# Reading a minibinder interface, edit by edit

An arginine on one of the target's helices stands out at this site: it lies against a phenylalanine of the starting binder, hydrogen-bonds to the binder's backbone and pairs with one of its glutamates. The target is a metal-binding protein from Rhodobacterales, and its partner is a helical minibinder of 63 residues.

Target sequence: MTHRIVVCSTCEGTDGKGFAARLRVALSERRMEFTVQDHDCMSNCARPLSVAFSAPGKATYLFGDIDPAGDLEDTLAFAALYAECADGWIEDARPAGRLRQCLIGRVPG

Starting binder: SLRKLIKLVKKDEKAKKDFIENNTKEAKGFLGEDDEEEYERMRELAKSMSREQFIKNFEAALQ

Here is the predicted structure of the unmutated complex.
């Protein structure tokens, strides 16, 4: 089972590709089995950066307003919560810090 | 499911508004606390996405 992070980063002034690259390095260092895909789609330019989490049989999460310079550690903390949650429906995301405030929505798997 | 949500939102903009309202009601489980200011912030963030952007972002998550 492979967990996915999708970084939607088409708006100017937002370093989505750099964020995806840093995520890949950090996840590899922690030996977390995530595939990170940067995606050239139209994102919500009012609230970039958009980041999504998905995995087979788990809930799907869409985040916006992610700050590539400041939110890497909180994104990694969310990734750990997501990986450890069998159905992906996290009941307390306080360890993920600012990502709690970035949730656009989540959908059960 | 995500596929069903995307189909509904493509068909009817009210489906996006209904999803946002339901997601906000369920937010206590995610936030880990009951905080009306955080509920409003989440609602405003989700409302900032157009229907088309909402669809595109969730479709990217399916890929």
């Amino acid at each position: 089972m492979t967990h996915r992070i999708v970084v939607c980063s088409t708006c100017e002034g937002t370093d989505g590709k750099g964020f995806a690259a840093r995520l890949r390095v950090a996840l590899s260092e922690r030996r977390m089995e995530f595939t990170v895909q940067d995606h050239d789609c139209m994102s919500n330019c009012a609230r970039p950066l958009s980041v999504a989490f998905s995995a087979p049989g788990k809930a799907t999460y869409l985040f916006g307003d992610i700050d590539p310079a400041g939110d890497l550690e909180d994104t990694l903390a969310f990734a750990a919560l997501y990986a450890e949650c069998a159905d992906g429906w996290i009941e307390d995301a306080r360890p993920a810090g600012r990502l709690r405030q970035c949730l656009i929505g989540r959908v059960p798997g | 499911s995500l596929r069903k949500l995307i189909k509904l939102v493509k068909k009817d903009e009210k489906a996006k508004k209904d999803f946002i309202e339901n997601n906000t009601k369920e937010a206590k489980g995610f936030l880990g606390e009951d905080d009306e200011e955080e509920y409003e912030r989440m609602r405003e963030l989700a409302k900032s996405m157009s229907r088309e952007q909402f669809i595109k972002n969730f479709e990217a998550a399916l890929q």

Every structure and binding outcome here is a prediction, with no laboratory measurement behind it. Each round edits the reference, the best binder so far, which at first is the starting design.

## The binder's helices against the target

In round 1, does changing Phe30 to Met and Leu45 to Met improve binding over the reference? No, predicted binding is on a par, and neither edit is kept. In helix 2, Met30 leaves the target's Tyr61, Phe63 and Phe78 for Ile90 and Glu91, while preserving a backbone hydrogen bond to target Ala93. In helix 3, Met45 additionally reaches target Gly64 and Asp65. Gains may offset losses, but the edits cannot be judged separately.

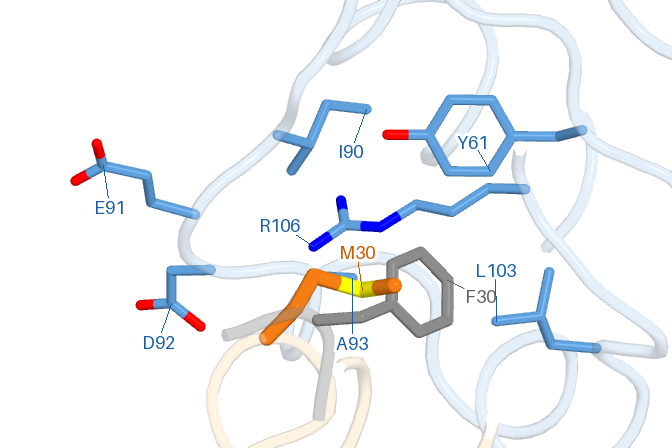
Phe30 to Met near target Tyr61, Ile90 and Ala93, with the old side chain gray, the new one orange and target residues blue. Only one of the repeated predictions is pictured each time, with dashes for its possible hydrogen bonds; the text goes by what most predictions agree on, which may be fewer bonds.

Could Gly29 to Glu with Ala61 to Lys give a tighter hold in round 2? No, the predicted hold is far looser, and the reference stays. Gly29 in helix 2 bonds through its backbone to target Asp92, as Ala61 in helix 4 does to target Arg4 and Ser54. Long, charged side chains may crowd these close approaches, though the variant cannot be placed reliably enough to tell.

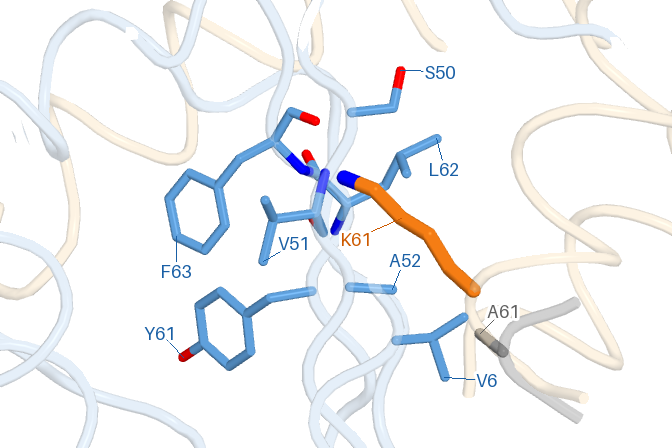
Ala61 to Lys, laid onto the earlier design's pose, near target Val6, Ser50 and Ala52.

Where does Leu45 to Tyr land relative to the reference in round 3? Below it in predicted binding, so leucine stays. Leu45 rests against target Arg47, Cys102 and Ile104. Tyrosine gives up Cys102 and hydrogen-bonds to target Asn44, while the bond from binder Gly29 to target Asp92 disappears. The rigid ring may shift the binder in a way the new bond cannot repay.

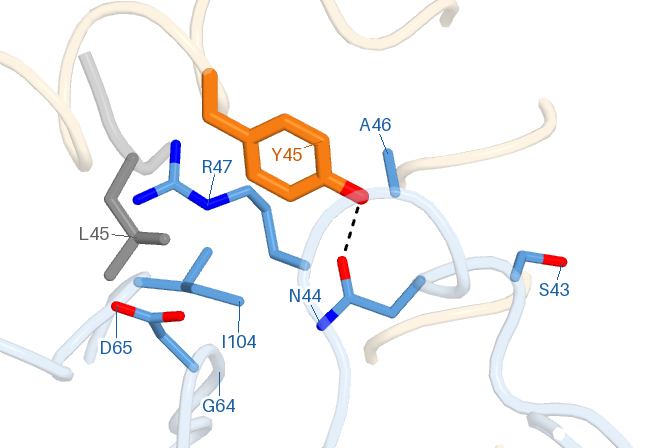
Leu45 to Tyr among target Asn44, Ala46, Arg47 and Ile104.

True or false for round 4: Arg41 to Phe with Asn57 to Arg makes a weaker binder. True, it is predicted to be far weaker, and both edits are dropped. Arg41 in helix 3 lies against target Gln101, and Asn57 in helix 4 hydrogen-bonds to target Ser50. Losing a charge at the first site or adding bulk and charge at the second could be responsible, but no dependable bound arrangement emerges.

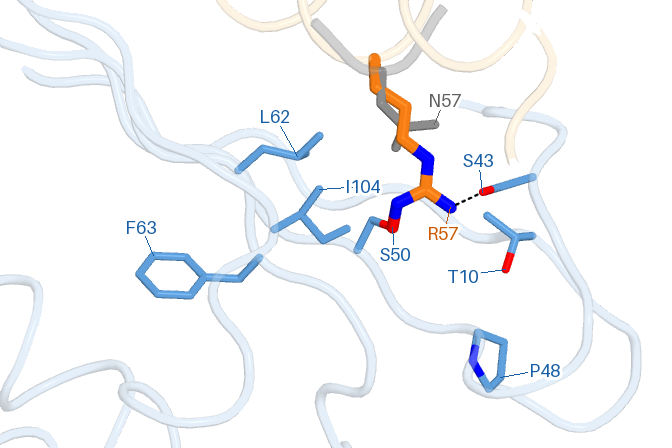
Asn57 to Arg near target Pro48, Ser50 and Leu62.

## Helix 2, away from the contact face

What verdict does Thr24 to Ile earn in round 5? Favourable: predicted binding rises sharply, and this design becomes the reference. Neither side chain makes lasting contact with the target. Elsewhere, binder Phe54 gains target Ile104 and binder Leu45 gains target Asp65, while hydrogen bonds to the target's Ile104 backbone and Ser50 vanish. Isoleucine generally suits a helix better than threonine and may steady the fold, but the contacts alone do not explain the gain.

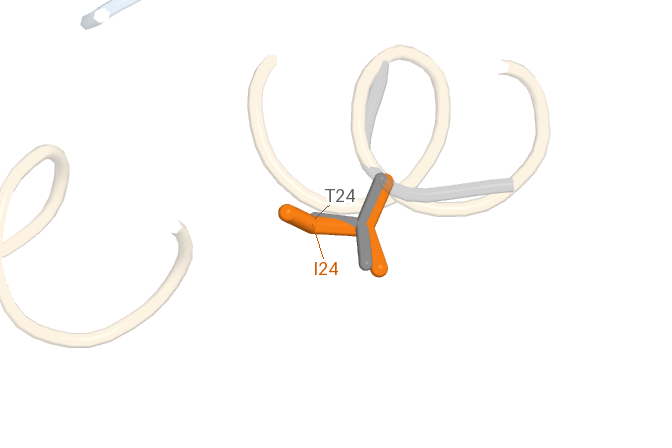
Thr24 to Ile, with no target residue close enough to draw.

Does Lys16 to Arg improve on the reference in round 6? No, computed binding is about the same, and lysine stays. Neither residue holds a steady contact with the target, and the positive charge is preserved. Binder Leu45 slips away from target Gly64 and Asp65 at no evident cost.

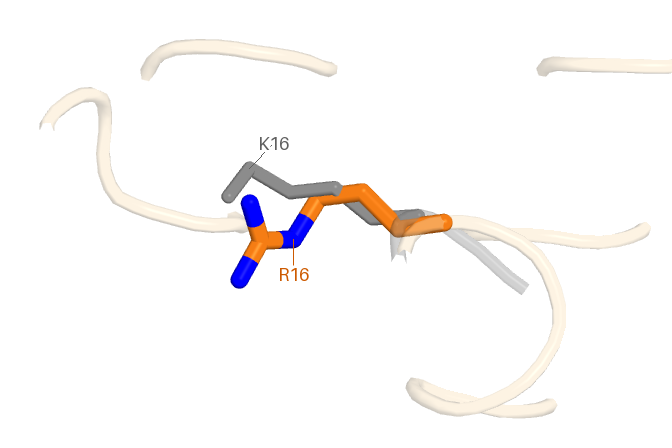
Lys16 to Arg, with no target residue within drawing distance.

## Helix 3 and the binder's amino terminus

Could Ser1 to Asp with Leu45 to Ile tighten the hold in round 7? No, the modelled hold is much looser, so the pair is discarded. Position 1 only grazes the target before and after. Ile45 retains target Gly64, Asp65 and Ile104 but loses Arg47 and Cys102. That thinner packing is a plausible cause, although this round does not isolate it.

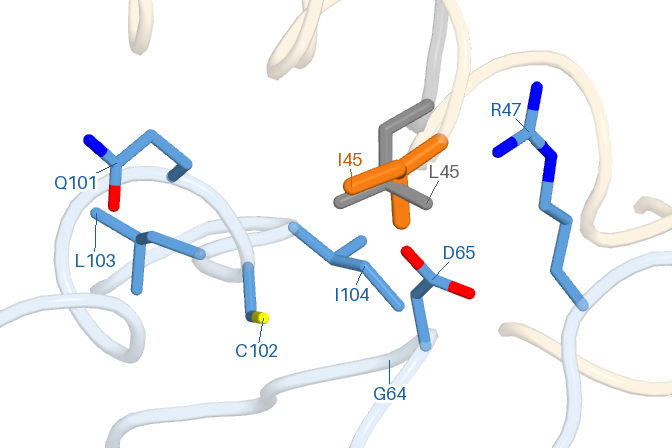
Leu45 to Ile beside target Arg47, Cys102 and Ile104.

Where does Glu38 to Ser with Leu45 to Ile land in round 8? On par in predicted binding, leaving the reference unchanged. Glu38 merely brushes target Gln101, whereas serine hydrogen-bonds to it. Ile45 again loses target Arg47, but this time keeps both Cys102 and Ile104, which may be enough to sustain the patch.

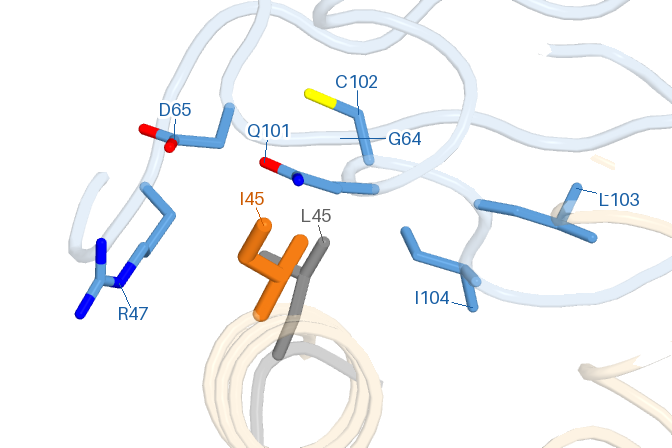
Leu45 to Ile near target Gly64, Asp65, Gln101 and Cys102.

True or false for round 9: Leu45 to Ile alone weakens the binder. True, predicted binding is far weaker, and leucine remains. Ile45 touches target Arg47, Gly64 and Asp65 but loses Cys102 and Ile104, and binder Phe54 also parts from Ile104. Isoleucine branches nearer the backbone than leucine and may reach this nonpolar patch less reliably. Comparison with round 8 suggests that Ser38 can compensate.

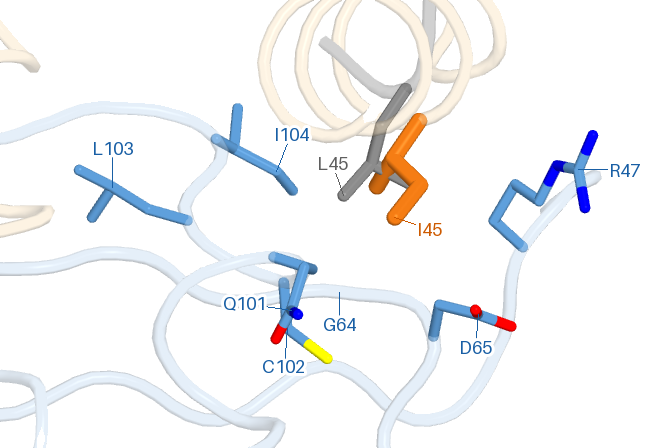
Leu45 to Ile with target Arg47, Gly64, Cys102 and Ile104.

What is the verdict on Leu2 to Lys with Ala46 to Glu in round 10? Unfavourable: predicted binding falls steeply, and neither is kept. Leu2 in helix 1 sits against target Thr60 and Val107, and Ala46 in helix 3 against target Ile104. Both edits put a charge into largely nonpolar packing, which is probably costly. The variant has no trustworthy placement from which to read new contacts.

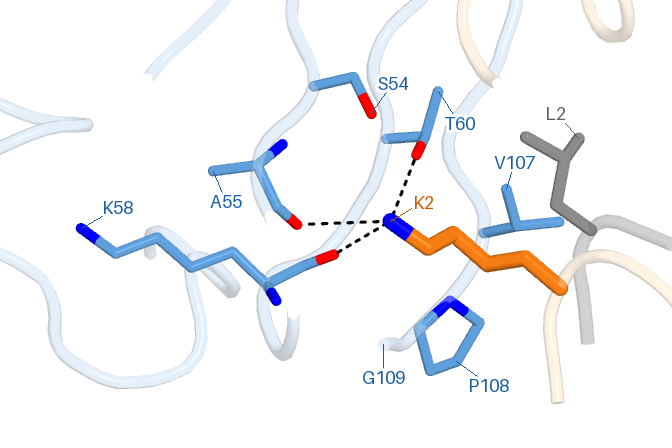
Leu2 to Lys near target Thr60, Val107 and Pro108.

Does Glu38 to Ser by itself improve binding in round 11? No, the prediction is level with the reference, which stands. The serine hydroxyl again bonds to target Gln101. Binder Arg41 gains a salt bridge to target Asp65 but also nears the like charge of target Arg98, effects that may cancel. Serine's apparent benefit alongside Ile45 does not carry over to the leucine design.

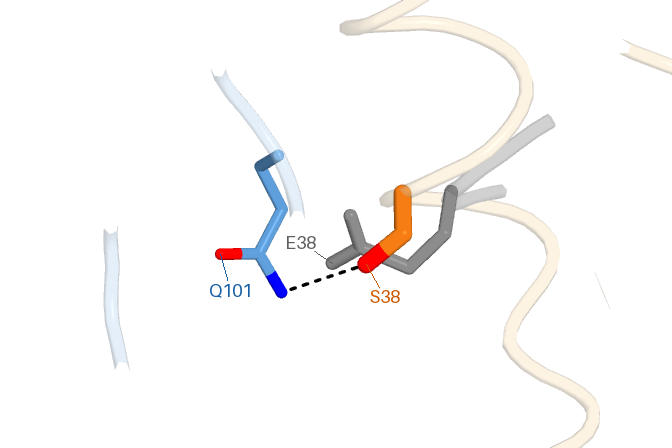
Glu38 to Ser beside target Gln101.

## The target's aromatic pocket and Arg100

Could Leu2 to Phe with Phe30 to Met give a tighter hold in round 12? No, the expected hold is far looser, and both are rejected. Phe2 keeps target Val107 but loses Thr60. Met30 again withdraws from the pocket formed by target Tyr61, Phe63, Phe78, Arg100 and Leu103. Because Met30 is tolerated in round 1, with a different partner edit and reference, it cannot simply take all the blame.

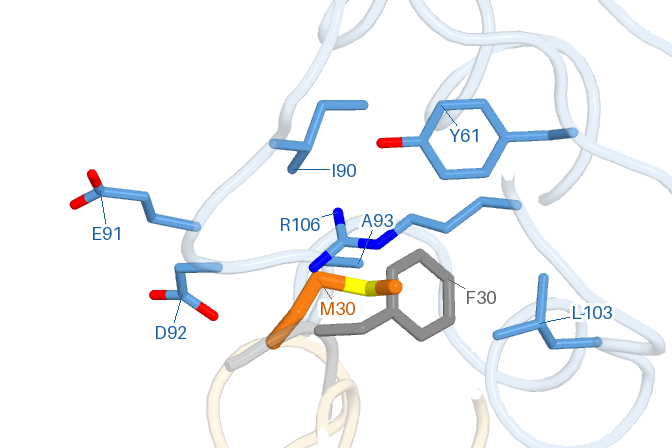
Phe30 to Met near target Tyr61, Glu91, Leu103 and Arg106.

Where does Glu33 to Gly with Glu38 to Ala land in round 13? Below the reference in predicted binding, so both glutamates stay. Gly33, in the loop after helix 2, cannot form the salt bridge to target Arg100, although binder Asp35 picks one up. Ala38 skims target Gln101 much as glutamate does. The lost pairing or a floppier loop may explain the decline, but neither edit is tested alone.

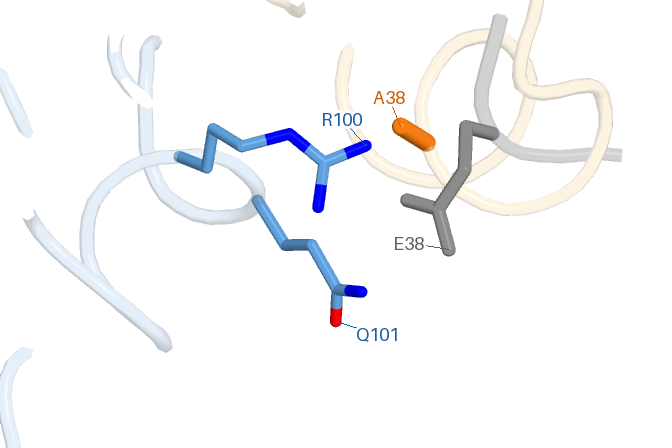
Glu38 to Ala beside target Arg100 and Gln101.

## Helices 4 and 2 along the target's loops and strands

True or false for round 14: Lys56 to Tyr weakens binding. True, computed binding is weaker, and lysine is retained. This helix 4 residue trades target Met42 for His39, Asp40 and Cys41, adding a hydrogen bond to the Asp40 backbone. Meanwhile binder Asn23 loses target Gly105, and binder Gln53 loses target Cys45. Accommodating the ring may disturb the fit elsewhere.

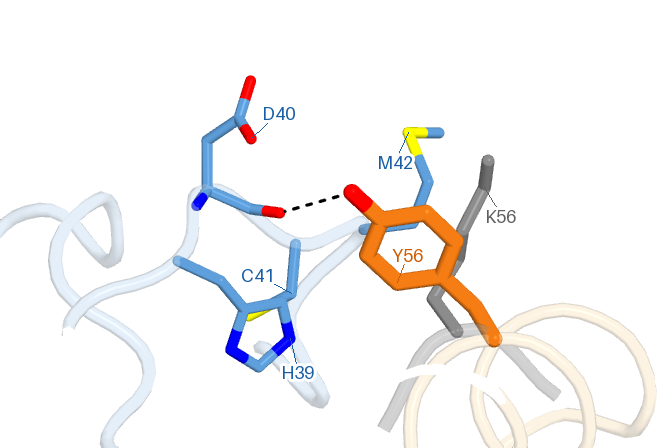
Lys56 to Tyr with target His39, Asp40, Cys41 and Met42.

What verdict does Phe30 to Leu receive in round 15? Unfavourable: predicted binding drops a long way, and the reference holds. Leu30 keeps the backbone bond to target Ala93, but its side chain meets only target Glu91 and Arg106. The salt bridge from binder Glu33 to target Arg100 also breaks. Being hydrophobic seems insufficient here, perhaps because leucine lacks the ring's reach and flat face.

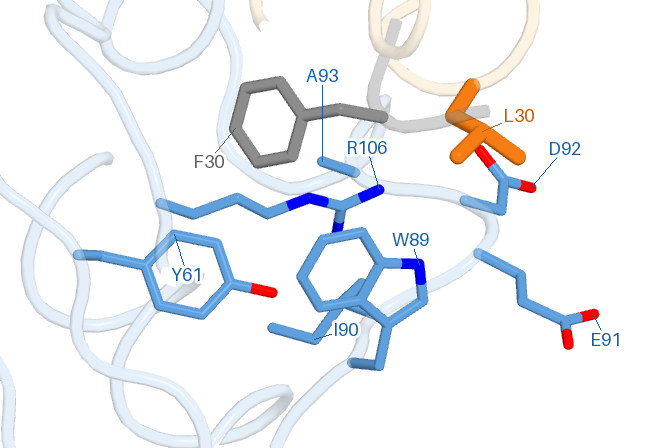
Phe30 to Leu near target Tyr61, Glu91, Ala93 and Arg106.

Does Asn23 to Arg improve binding in round 16? No, modelled binding declines greatly, so asparagine stays. From helix 2, Asn23 lies against target Gly105 and hydrogen-bonds to the backbone of target Arg106. Arginine finds no stable contact, and binder Phe19 loses Arg106 too. A short, neutral amide probably suits this strand better than a long cation beside another arginine.

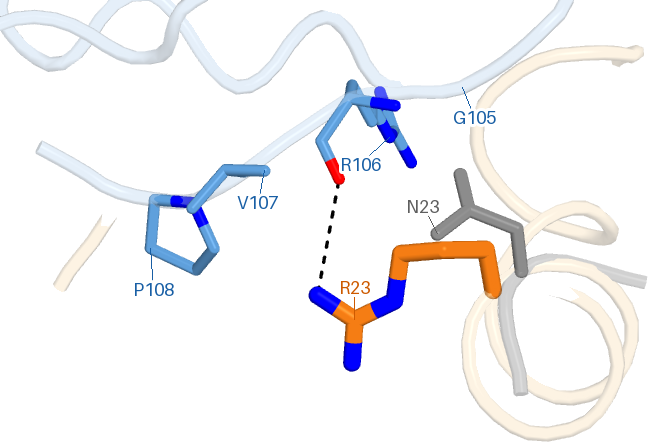
Asn23 to Arg beside target Gly105, Arg106 and Val107.

Could Leu2 to Gly with Gln53 to Arg tighten the hold in round 17? No, the predicted hold is far looser, and neither carries forward. Glycine removes the helix 1 side chain that covers target Thr60 and Val107. Arginine adds length and charge where Gln53, in helix 4, meets target Cys45. Either could hurt, and the variant's position on the target is too uncertain to say which.

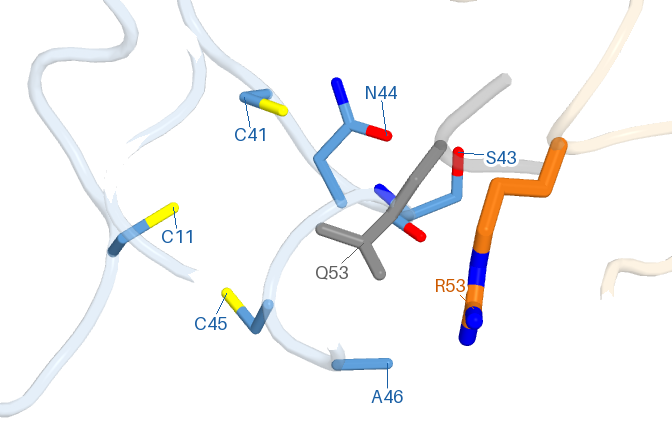
Gln53 to Arg near target Cys41, Asn44 and Cys45.

## Helix 1 and the aromatic pocket

Where does Leu5 to Val with Phe30 to Tyr land in round 18? Above the reference in predicted binding, and both edits enter the new reference. In helix 1, Val5 settles against target Val107, which leucine hardly reaches. Tyr30 loses target Phe63 and Phe78 but keeps Tyr61, Ala93, Arg100, Leu103 and Arg106, and adds a hydrogen bond to the backbone of target Leu99. Either edit could contribute.

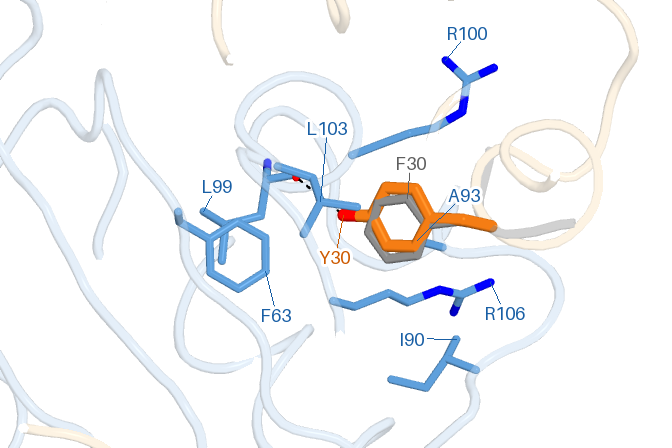
Phe30 to Tyr among target Ala93, Leu99, Arg100 and Leu103.

True or false for round 19: Tyr30 to Phe makes a weaker binder. True, predicted binding weakens, and tyrosine stays. Phenylalanine regains target Phe63 and Phe78 but forfeits the bond to target Leu99. With binder Val5 unchanged, this isolates a benefit from the tyrosine hydroxyl, whose hydrogen bond apparently outweighs the extra aromatic contact.

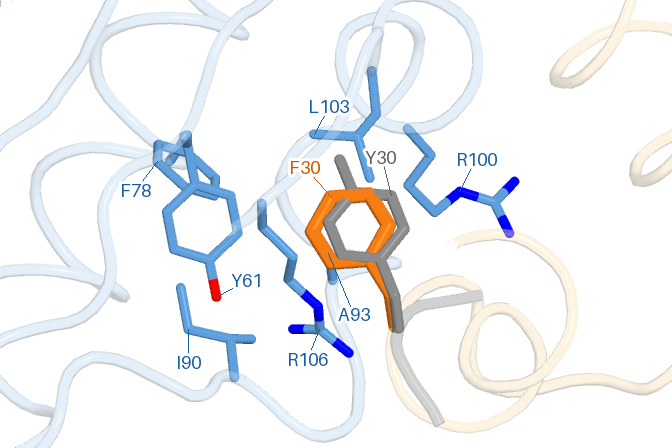
Tyr30 to Phe near target Tyr61, Phe78, Arg100 and Leu103.

## The whole interface

The best design is that of round 18, carrying Leu5 to Val, Thr24 to Ile and Phe30 to Tyr. It is predicted to bind far better than the start, with a confidently modelled interface.

Final binder: SLRKVIKLVKKDEKAKKDFIENNIKEAKGYLGEDDEEEYERMRELAKSMSREQFIKNFEAALQ

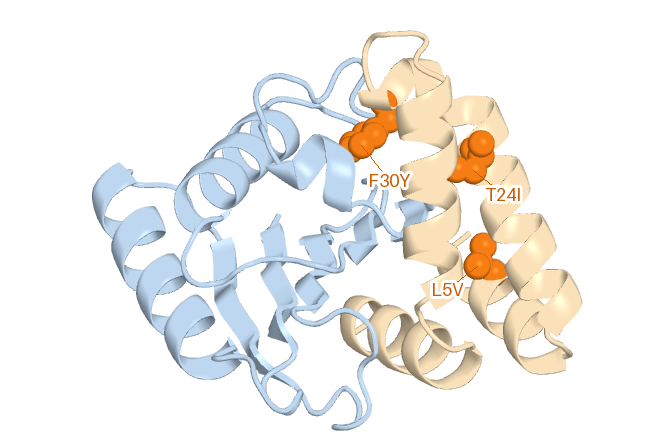
The final complex, with the target pale blue, the binder pale orange and the side chains that differ from the start as orange spheres.

The predictions favour an aromatic ring at binder position 30, preferably tyrosine, which both lies against target Arg100 and bonds to the target's backbone. They also favour a short amide at binder position 23, leucine at 45 against target Cys102 and Ile104, and isoleucine over threonine at 24, away from the contact face. Evidence from paired edits, which is less decisive, supports keeping the binder's Leu2 against target Val107, an acid at 33, and small residues at 29, 46 and 61.

In the binder, the predictions disfavour leucine at 30, arginine at 23, tyrosine at 45 or 56, and isoleucine at 45 unless Ser38 accompanies it. Every pair that introduces a long, charged side chain at a closely contacting position also fares badly. A new hydrogen bond appears most useful when the packing around it largely survives.